# Side-chain edits in a minibinder against a NAC domain-containing protein

The starting design is an 81-residue helical minibinder that sits against its target mainly through its first and third helices. The target is a NAC domain-containing protein from Byttnerioideae, possibly just one domain of it.

Target sequence: MEDNNAVAPLLVGLRFQPSDAMLLGYLFSKITGKSRLHLDQQVIKDFDLYGEKEPWEIWELYGGDNLRSGEDLYFFTQSKKKTQNSSKMNRLIGTGTWMITGPAEAITYSQLSAQPLGFKKRFRYKGEVAQQVSQWIMFEYSLDTNLVSKNDCNYVLCQLKKKDLKEEKG

Starting design: EEEEEEEEEFLEFFQEDLHEEWYDQYKEFLGVDDDDPDLKPFLKDLIKKFLKEKAKDVKNPKDFFELRDELEEKVLKYLSQ

In silico complex, binder last:
């Protein structure tokens, strides 16, 4: 006999398009270990966005082609430190790299707040594989360092977006 | 005095700013149609009442995250009925 739980049908049919502030909230809950009913529990997976798999392999593995238009994949991961060298974070992925495409954007909870929740960085995949019909975009979300312990600063949330390389002459 | 009026005006603007953002976020997330006669007014009212009670308690980012978690639980509880 089926439950009369309206949440279950809505959750199955819902879009998962959280705002930047919501994503930082989910990351904060992940890091602090809060056990709560959250909309993200079935959608945000643990996976290494700086590991051996290429973006299109990750996309396929997690069912990205089954998403509705405007939806993306979301992952908790850990950024890779570069304490052994003078350059920034190690952003290798598969055989390529995540190339930053702009300055970090500070995310606040209100137009009136000076204190950020965290930061959003935008990356584009750059690799040697020429057979790409799509561009791979990744947004990396990190909490403001004042909100987490030093041991937790490397936890991030990554949003993986597939963008078609269609000619946009309009 | 004028200082008290400015603080109340600021709090009202802060409540409105959060209400608009959170309504838009949950409307899109829950798939609420613009002309849904029940869910739309319920969601607007729930968020408005919640923020009227709680927004003054938000002093820093950690308070904001706790507030967001509390609202999300209320939304999920309603939807699970």
């Amino acid at each position: 006999m089926e439950d009369n739980n309206a949440v279950a049908p809505l959750l199955v049919g819902l879009r998962f398009q959280p705002s930047d502030a919501m994503l930082l909230g989910y990351l904060f809950s992940k890091i602090t270990g809060k056990s709560r009913l959250h909309l993200d529990q079935q959608v945000i997976k643990d996976f290494d966005l700086y590991g051996e798999k290429e973006p299109w392999e990750i996309w396929e593995l997690y069912g990205g082609d089954n998403l509705r238009s405007g939806e993306d994949l979301y992952f908790f991961t850990q950024s890779k430190k570069k304490t052994q060298n003078s350059s920034k974070m190690n952003r290798l992925i598969g055989t390529g790299t995540w190339m930053i495409t702009g300055p970090a954007e500070a995310i606040t909870y209100s137009q009136l707040s000076a204190q950020p929740l965290g930061f959003k960085k935008r990356f584009r995949y750059k690799g040697e594989v020429a057979q790409q019909v799509s561009q791979w975009i990744m947004f990396e979300y990190s909490l403001d360092t004042n909100l987490v312990s030093k041991n937790d600063c490397n936890y991030v949330l990554c949003q993986l977006k597939k963008k078609d390389l269609k000619e946009e002459k309009g | 005095e004028e200082e008290e009026e400015e603080e109340e005006e600021f709090l009202e603007f802060f409540q409105e700013d959060l209400h608009e953002e959170w309504y838009d976020q949950y409307k899109e997330f829950l798939g609420v149609d613009d002309d849904d006669p029940d869910l739309k007014p319920f969601l607007k009212d729930l968020i408005k009442k919640f923020l009227k009670e709680k927004a003054k308690d938000v002093k820093n980012p950690k308070d904001f995250f706790e507030l967001r978690d509390e609202l999300e639980e209320k939304v999920l509880k309603y939807l699970s009925q």

The binder's third helix lies across the target's helix around Ala21 to Phe28 and reaches target Tyr109 at one end and Leu39 at the other. The first helix meets target Leu14, Met22 and Leu112.

All structures and binding outcomes here are computational predictions, and none has been measured. Each variant is compared with the template, the best design up to that point. Edited residues always belong to the binder.

## 1. Phe29 to Gln and Lys62 to Gly

This variant scores far below the template, and no reliable complex is predicted. In the template, Phe29 in the first helix rests on target Leu14, Phe16 and Leu39, while Lys62 in the third lies against target Phe28 and Leu147. Both edits remove nonpolar surface, so either could be responsible.

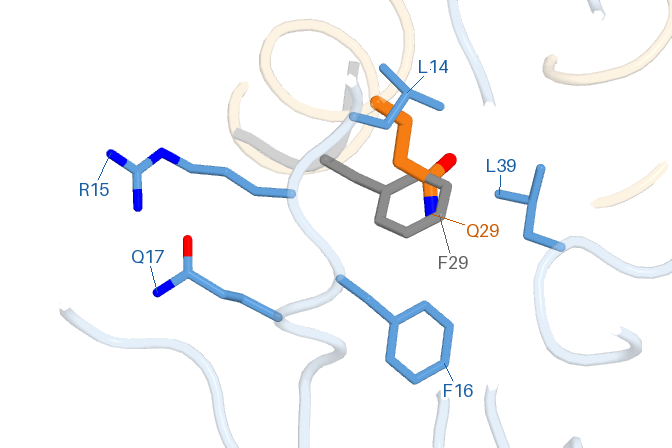
Phe29 to Gln, overlaid on the template's pose near target Leu14, Phe16 and Leu39, with the old side chain gray, the new one orange and target residues blue. These views use one predicted model apiece and draw its polar contacts as dashes; the text counts only contacts that most of the models share.

## 2. Asp17 to Pro and Glu72 to Trp

The pair scores far below the template, with no dependable pose. Asp17 has no stable target contact, but proline could distort the first helix. Glu72, in the third, hydrogen-bonds to target Tyr26 and the Leu39 backbone, an arrangement bulky tryptophan is unlikely to preserve. The two effects cannot be separated.

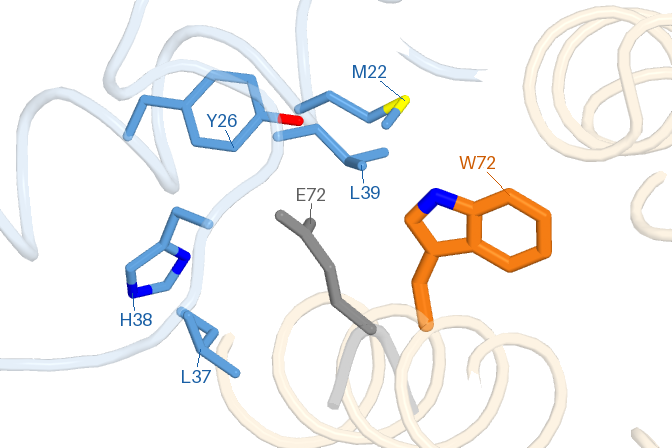
Glu72 to Trp, overlaid on the template's pose near target Tyr26, His38 and Leu39.

## 3. Phe29 to Trp and Glu73 to Arg

The result is level with the template, which is retained. Trp29 keeps target Leu14 and forms a backbone-to-backbone hydrogen bond with target Arg15, but leaves Phe16 and Leu39. Arg73, in the third helix, settles against target Leu37. Other contacts with target His38 and Leu39 disappear, so gains and losses may cancel.

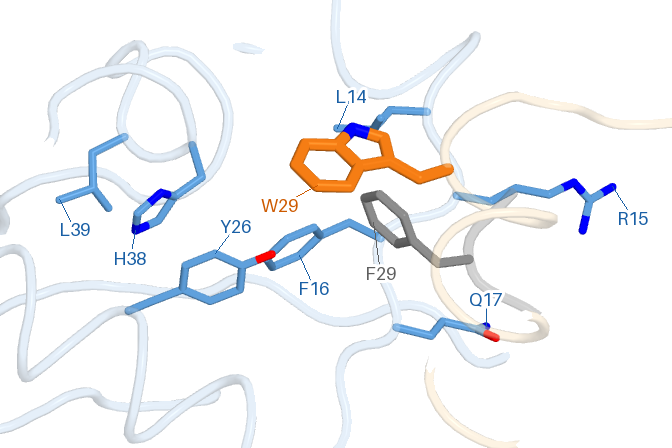
Phe29 to Trp near target Leu14, Arg15, Phe16 and Leu39.

## 4. Pro61 to Glu

This edit scores far below the template and leaves the pose uncertain. Pro61, at the start of the third helix, nestles among target Tyr109, Gln115, Leu117 and Leu147. Glutamate would put a charge into this largely nonpolar site and remove a rigid ring that probably helps start the helix.

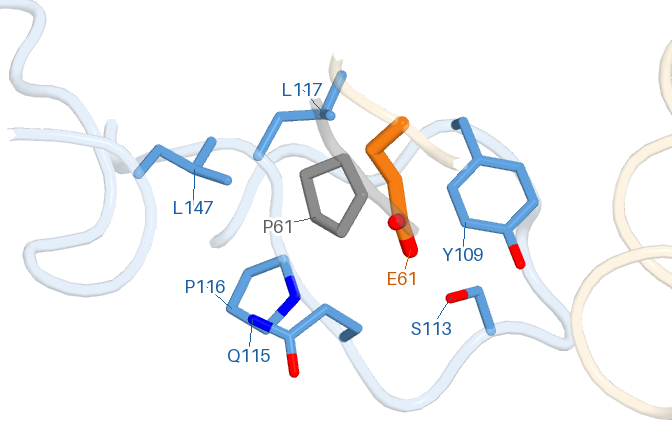
Pro61 to Glu near target Tyr109, Gln115, Leu117 and Leu147.

## 5. Leu18 to Thr

The variant scores below the template and cannot be placed confidently. Leu18, in the first helix, has no persistent target contact, so the interface offers no explanation. Threonine favors helices less than leucine and may weaken the binder's own fold.

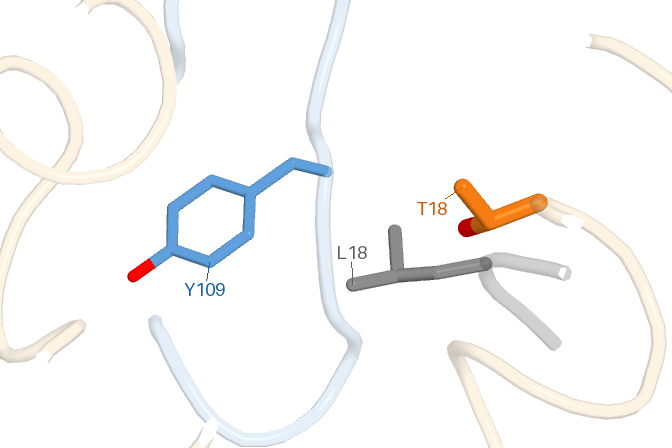
Leu18 to Thr, shown with target Tyr109.

## 6. Lys62 to Gly

Alone, this edit scores far below the template, again without a reliable pose. Glycine removes the hydrocarbon stem that lies on target Phe28 and Leu147, and probably loosens the third helix. This could account for variant 1, leaving the effect of Gln29 unknown.

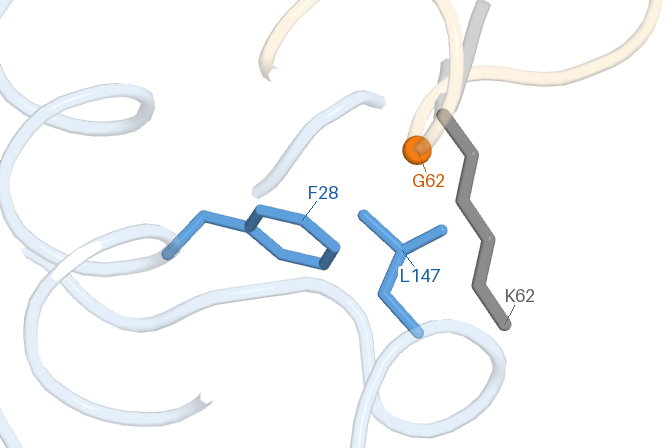
Lys62 to Gly beside target Phe28 and Leu147.

## 7. Gln25 to Asp

The score is essentially unchanged, and the edit is not kept. Gln25, in the first helix, rests on target Met22. Aspartate preserves that contact and adds a hydrogen bond to target Ser19, so a shorter polar group appears tolerable here.

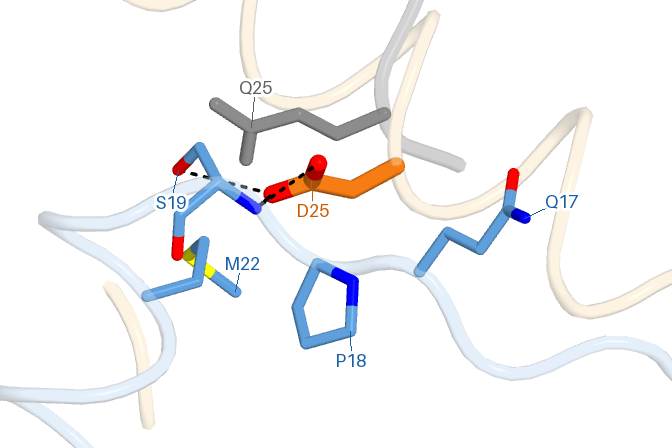
Gln25 to Asp beside target Ser19 and Met22.

## 8. Lys59 to Tyr

Tyrosine scores far below the template, and no trustworthy pose emerges. Lys59, in the loop before the third helix, only grazes target Tyr109. So faint a contact does not explain the drop, which may instead reflect an altered loop shape.

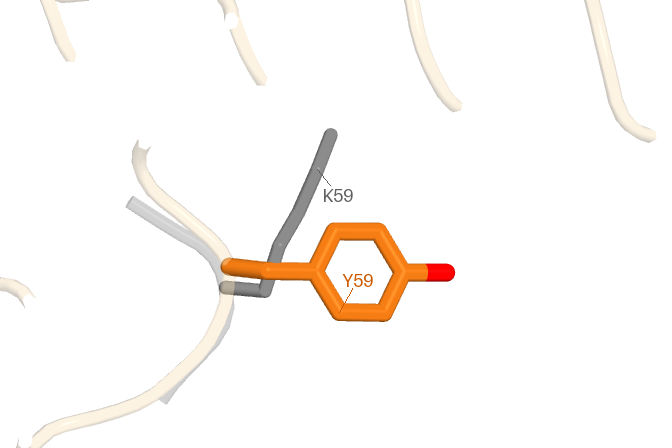
Lys59 to Tyr, with no target residue close enough to be drawn.

## 9. Arg68 to Gln

This variant scores far above the template and replaces it. Arg68, in the third helix, lies against target Met22. Glutamine keeps that contact and hydrogen-bonds to the backbone of target Ala21, suggesting that a shorter, neutral amide fits better against this target helix. Binder Phe29 also gains a backbone hydrogen bond with target Arg15, while some contacts with target His38 and Leu39 are lost.

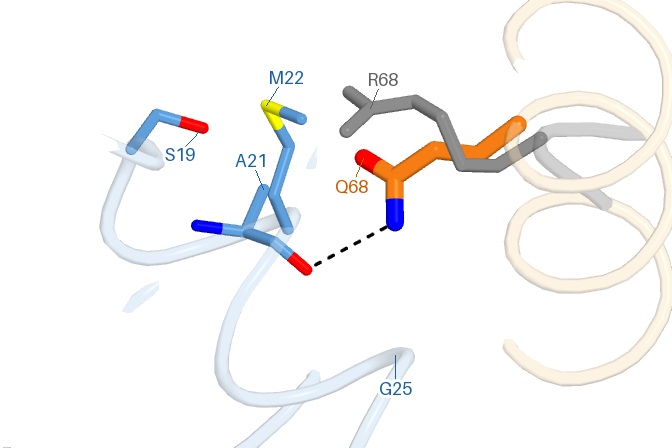
Arg68 to Gln beside target Ala21 and Met22.

## 10. Phe13 to Gln

Glutamine scores above the template and is carried forward with Gln68. Phe13, in the first helix, touches target Leu112, whereas Gln13 has no lasting contact. Losing a contact does not explain the gain, though a polar side chain may better suit a partly exposed position.

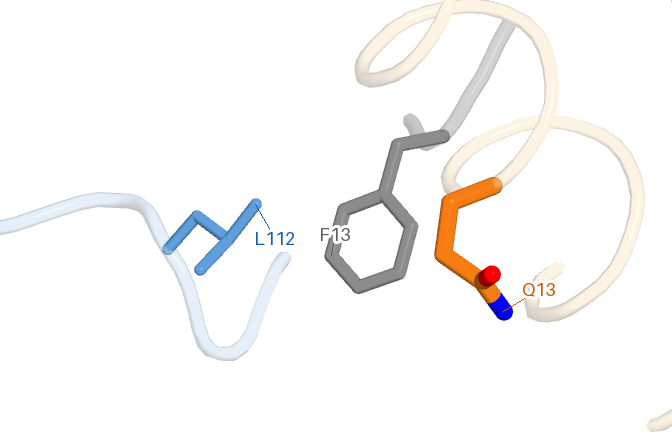
Phe13 to Gln near target Leu112.

## 11. Asp17 to Glu

This edit scores about the same as the template and is not adopted. Unlike aspartate, the longer glutamate reaches the target, hydrogen-bonding to Ser110 and the Gln111 backbone. Binder Gln13 now meets target Leu112, but binder Gln25 loses a bond to target Ser19. The new bonds may merely replace bonds to water.

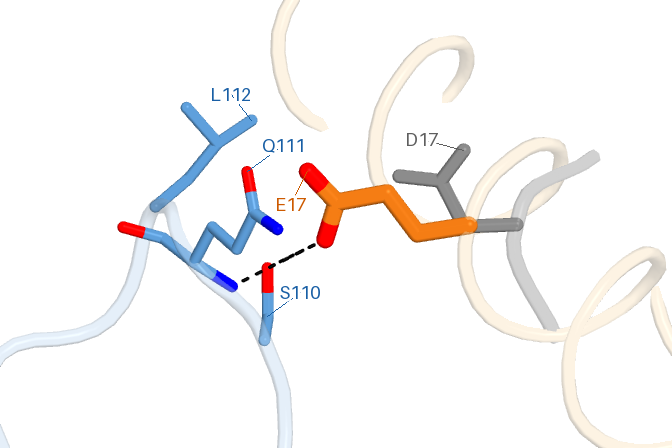
Asp17 to Glu near target Ser110 and Gln111.

## 12. Phe64 to Leu and Phe65 to Trp

Together these score far below the template and yield no credible pose. In the third helix, Phe64 contacts target Ala21, Tyr109 and Leu117, while Phe65 sits among target Leu24, Gly25, Phe28, Leu117 and Leu143. Leucine may underfill the first site, or tryptophan may crowd the second. Neither is tested alone.

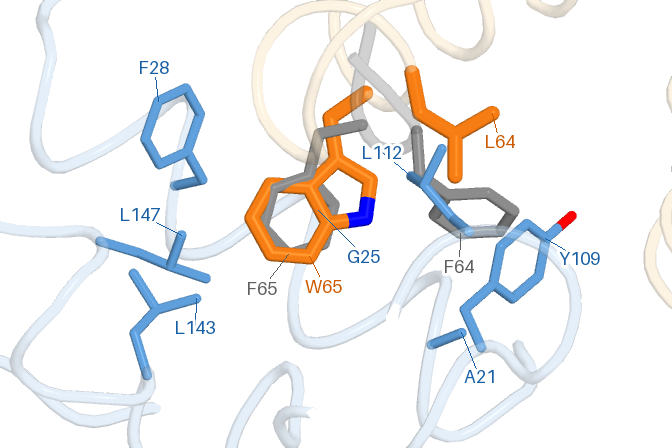
Phe64 to Leu and Phe65 to Trp near target Ala21, Gly25, Phe28, Tyr109 and Leu143.

## 13. Glu70 to Asp

No appreciable change in score follows, and the template stands. Neither side chain at this third-helix position consistently touches the target, and the charge is conserved.

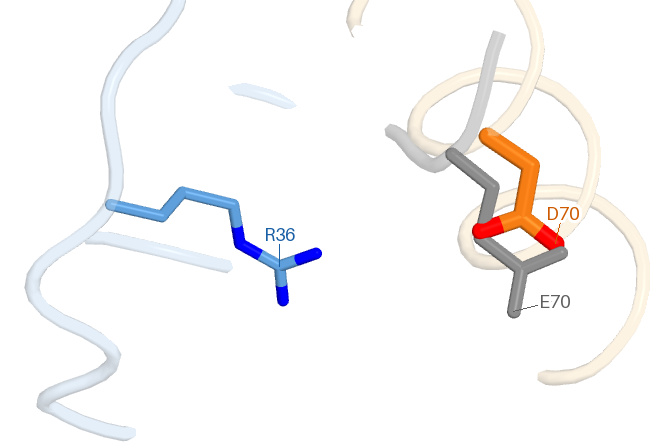
Glu70 to Asp, shown with target Arg36.

## 14. Asn60 to Ile

Isoleucine scores far below the template. Asn60 brushes target Tyr109 and Gln115, and Ile60 only Tyr109, a difference too small to explain the result. Asparagine just before a helix often caps it by hydrogen-bonding to the backbone. Isoleucine cannot, which may unsettle the start of the third helix.

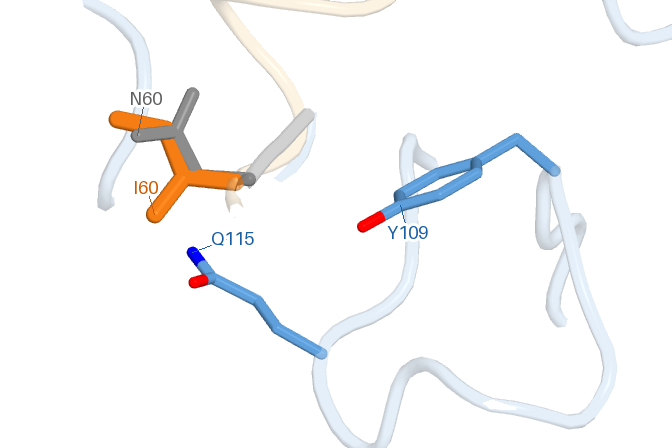
Asn60 to Ile near target Tyr109 and Gln115.

## 15. Leu76 to Ser

The variant falls below the template. Leu76, late in the third helix, covers target Leu37, His38 and Leu39, whereas serine scarcely reaches Leu37. The lost nonpolar packing is the likely cause. Binder Gln68 also shifts its hydrogen bond from the backbone of target Ala21 to that of Met22.

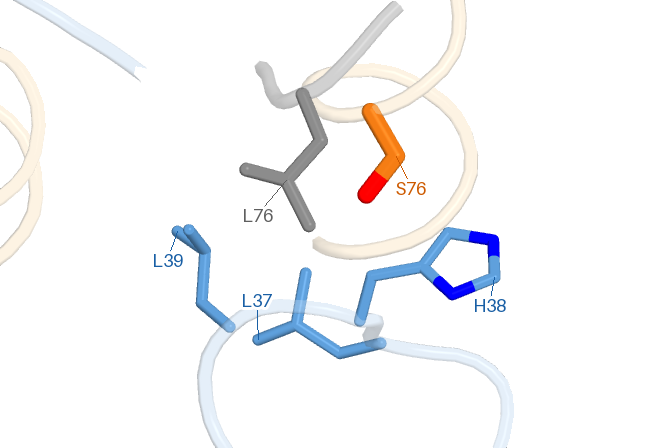
Leu76 to Ser beside target Leu37, His38 and Leu39.

## 16. Tyr26 to Leu

Leucine scores below the template. Binder Tyr26, in the first helix, only skims target Met22, and Leu26 makes no stable contact. New contacts appear elsewhere, but the bonds from binder Gln25 to target Ser19 and from binder Gln68 to target Ala21 are lost. The ring may therefore help position other interface residues.

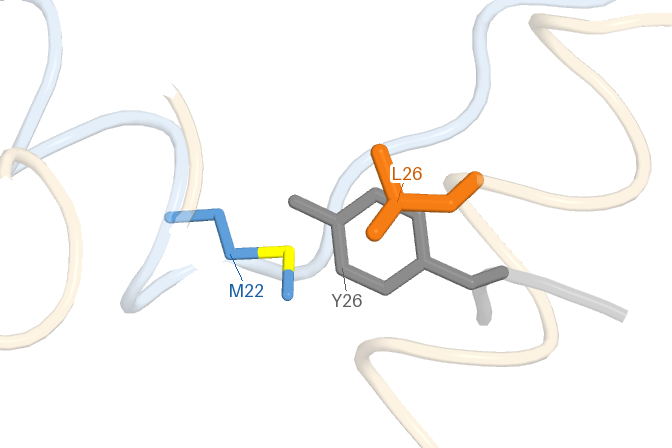
Tyr26 to Leu near target Met22.

## 17. Glu28 to Lys and Lys54 to Asn

The pair scores above the template and becomes the new one. Position 28, in the first helix, only grazes target Arg15 before and after, and position 54, in the second, has no regular target contact. Binder Gln25 loses a hydrogen bond to target Ser19, and binder Glu72 its packing on target Leu39. These contacts do not explain the gain, and neither edit can be credited alone.

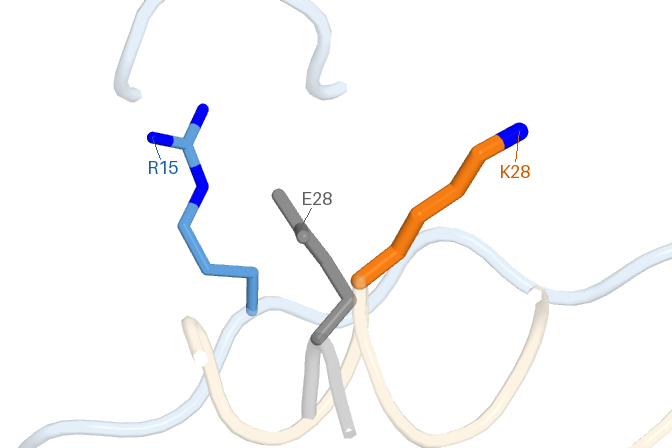
Glu28 to Lys near target Arg15.

## 18. Phe14 to Ile and Gln25 to Asp

This combination scores below the template and is discarded. Phe14, in the first helix, lies on target Tyr109 and Ser110, while isoleucine only skirts Ser110 and Leu112. Asp25 bonds to target Ser19 and keeps Met22, but lacks glutamine's contact with Pro18 and its bonds to the Gln17 and Ser19 backbone. Variant 7 tolerated Asp25, which casts suspicion on Ile14, but it used a different template.

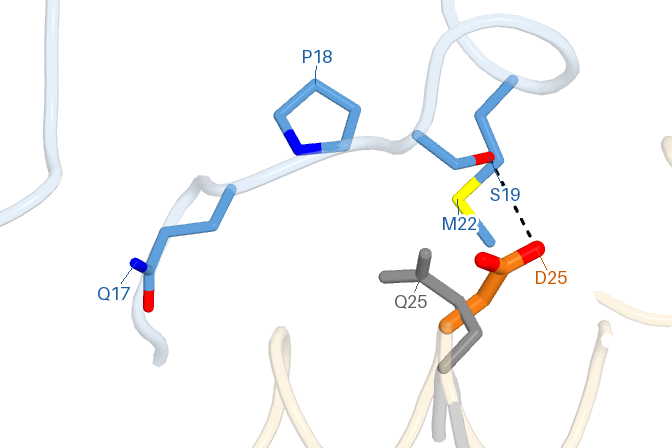
Gln25 to Asp near target Gln17, Pro18, Ser19 and Met22.

## The final design

Variant 17 is the best overall, carrying Phe13 to Gln, Glu28 to Lys, Lys54 to Asn and Arg68 to Gln. It scores far above the starting design, and its interface is predicted with confidence.

Final sequence: EEEEEEEEEFLEQFQEDLHEEWYDQYKKFLGVDDDDPDLKPFLKDLIKKFLKENAKDVKNPKDFFELQDELEEKVLKYLSQ

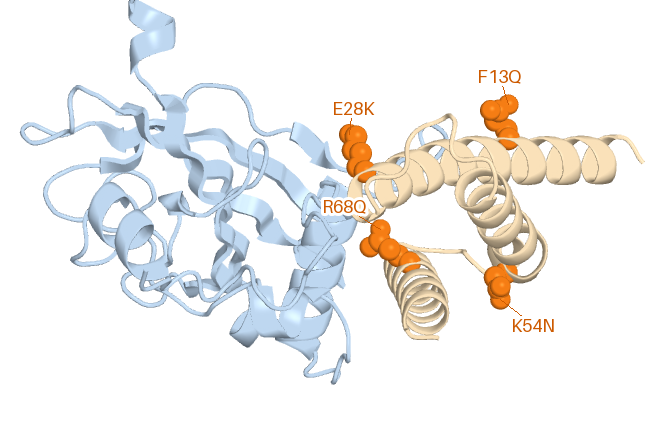
The final complex, with the target pale blue, the binder pale orange and side chains that differ from the start as orange spheres.

## What the target wants from a binder

The predictions favor a nonpolar center made of binder Pro61, Phe64 and Phe65, fitted against target Ala21, Phe28, Tyr109 and Leu117, with the stem of binder Lys62 alongside. On the flanks, they favor leucine at binder position 76 against target His38 and Leu39, and probably aromatic rings at positions 14 and 29.

The clearest single gain comes from neutral glutamine at position 68, bonded to the backbone of target Ala21. In the final model, binder Glu66 and Asp69 also form salt bridges with target Lys34 and Arg36, binder Glu72 bonds to target Tyr26, and binder Gln25 bonds near target Ser19. Position 13 does better with glutamine than with phenylalanine.

The predictions disfavor glutamate at 61, glycine at 62, serine at 76 and resizing both central phenylalanines together. They also favor keeping binder Leu18, Tyr26, Lys59 and Asn60, which touch the target little but may hold the interface in shape.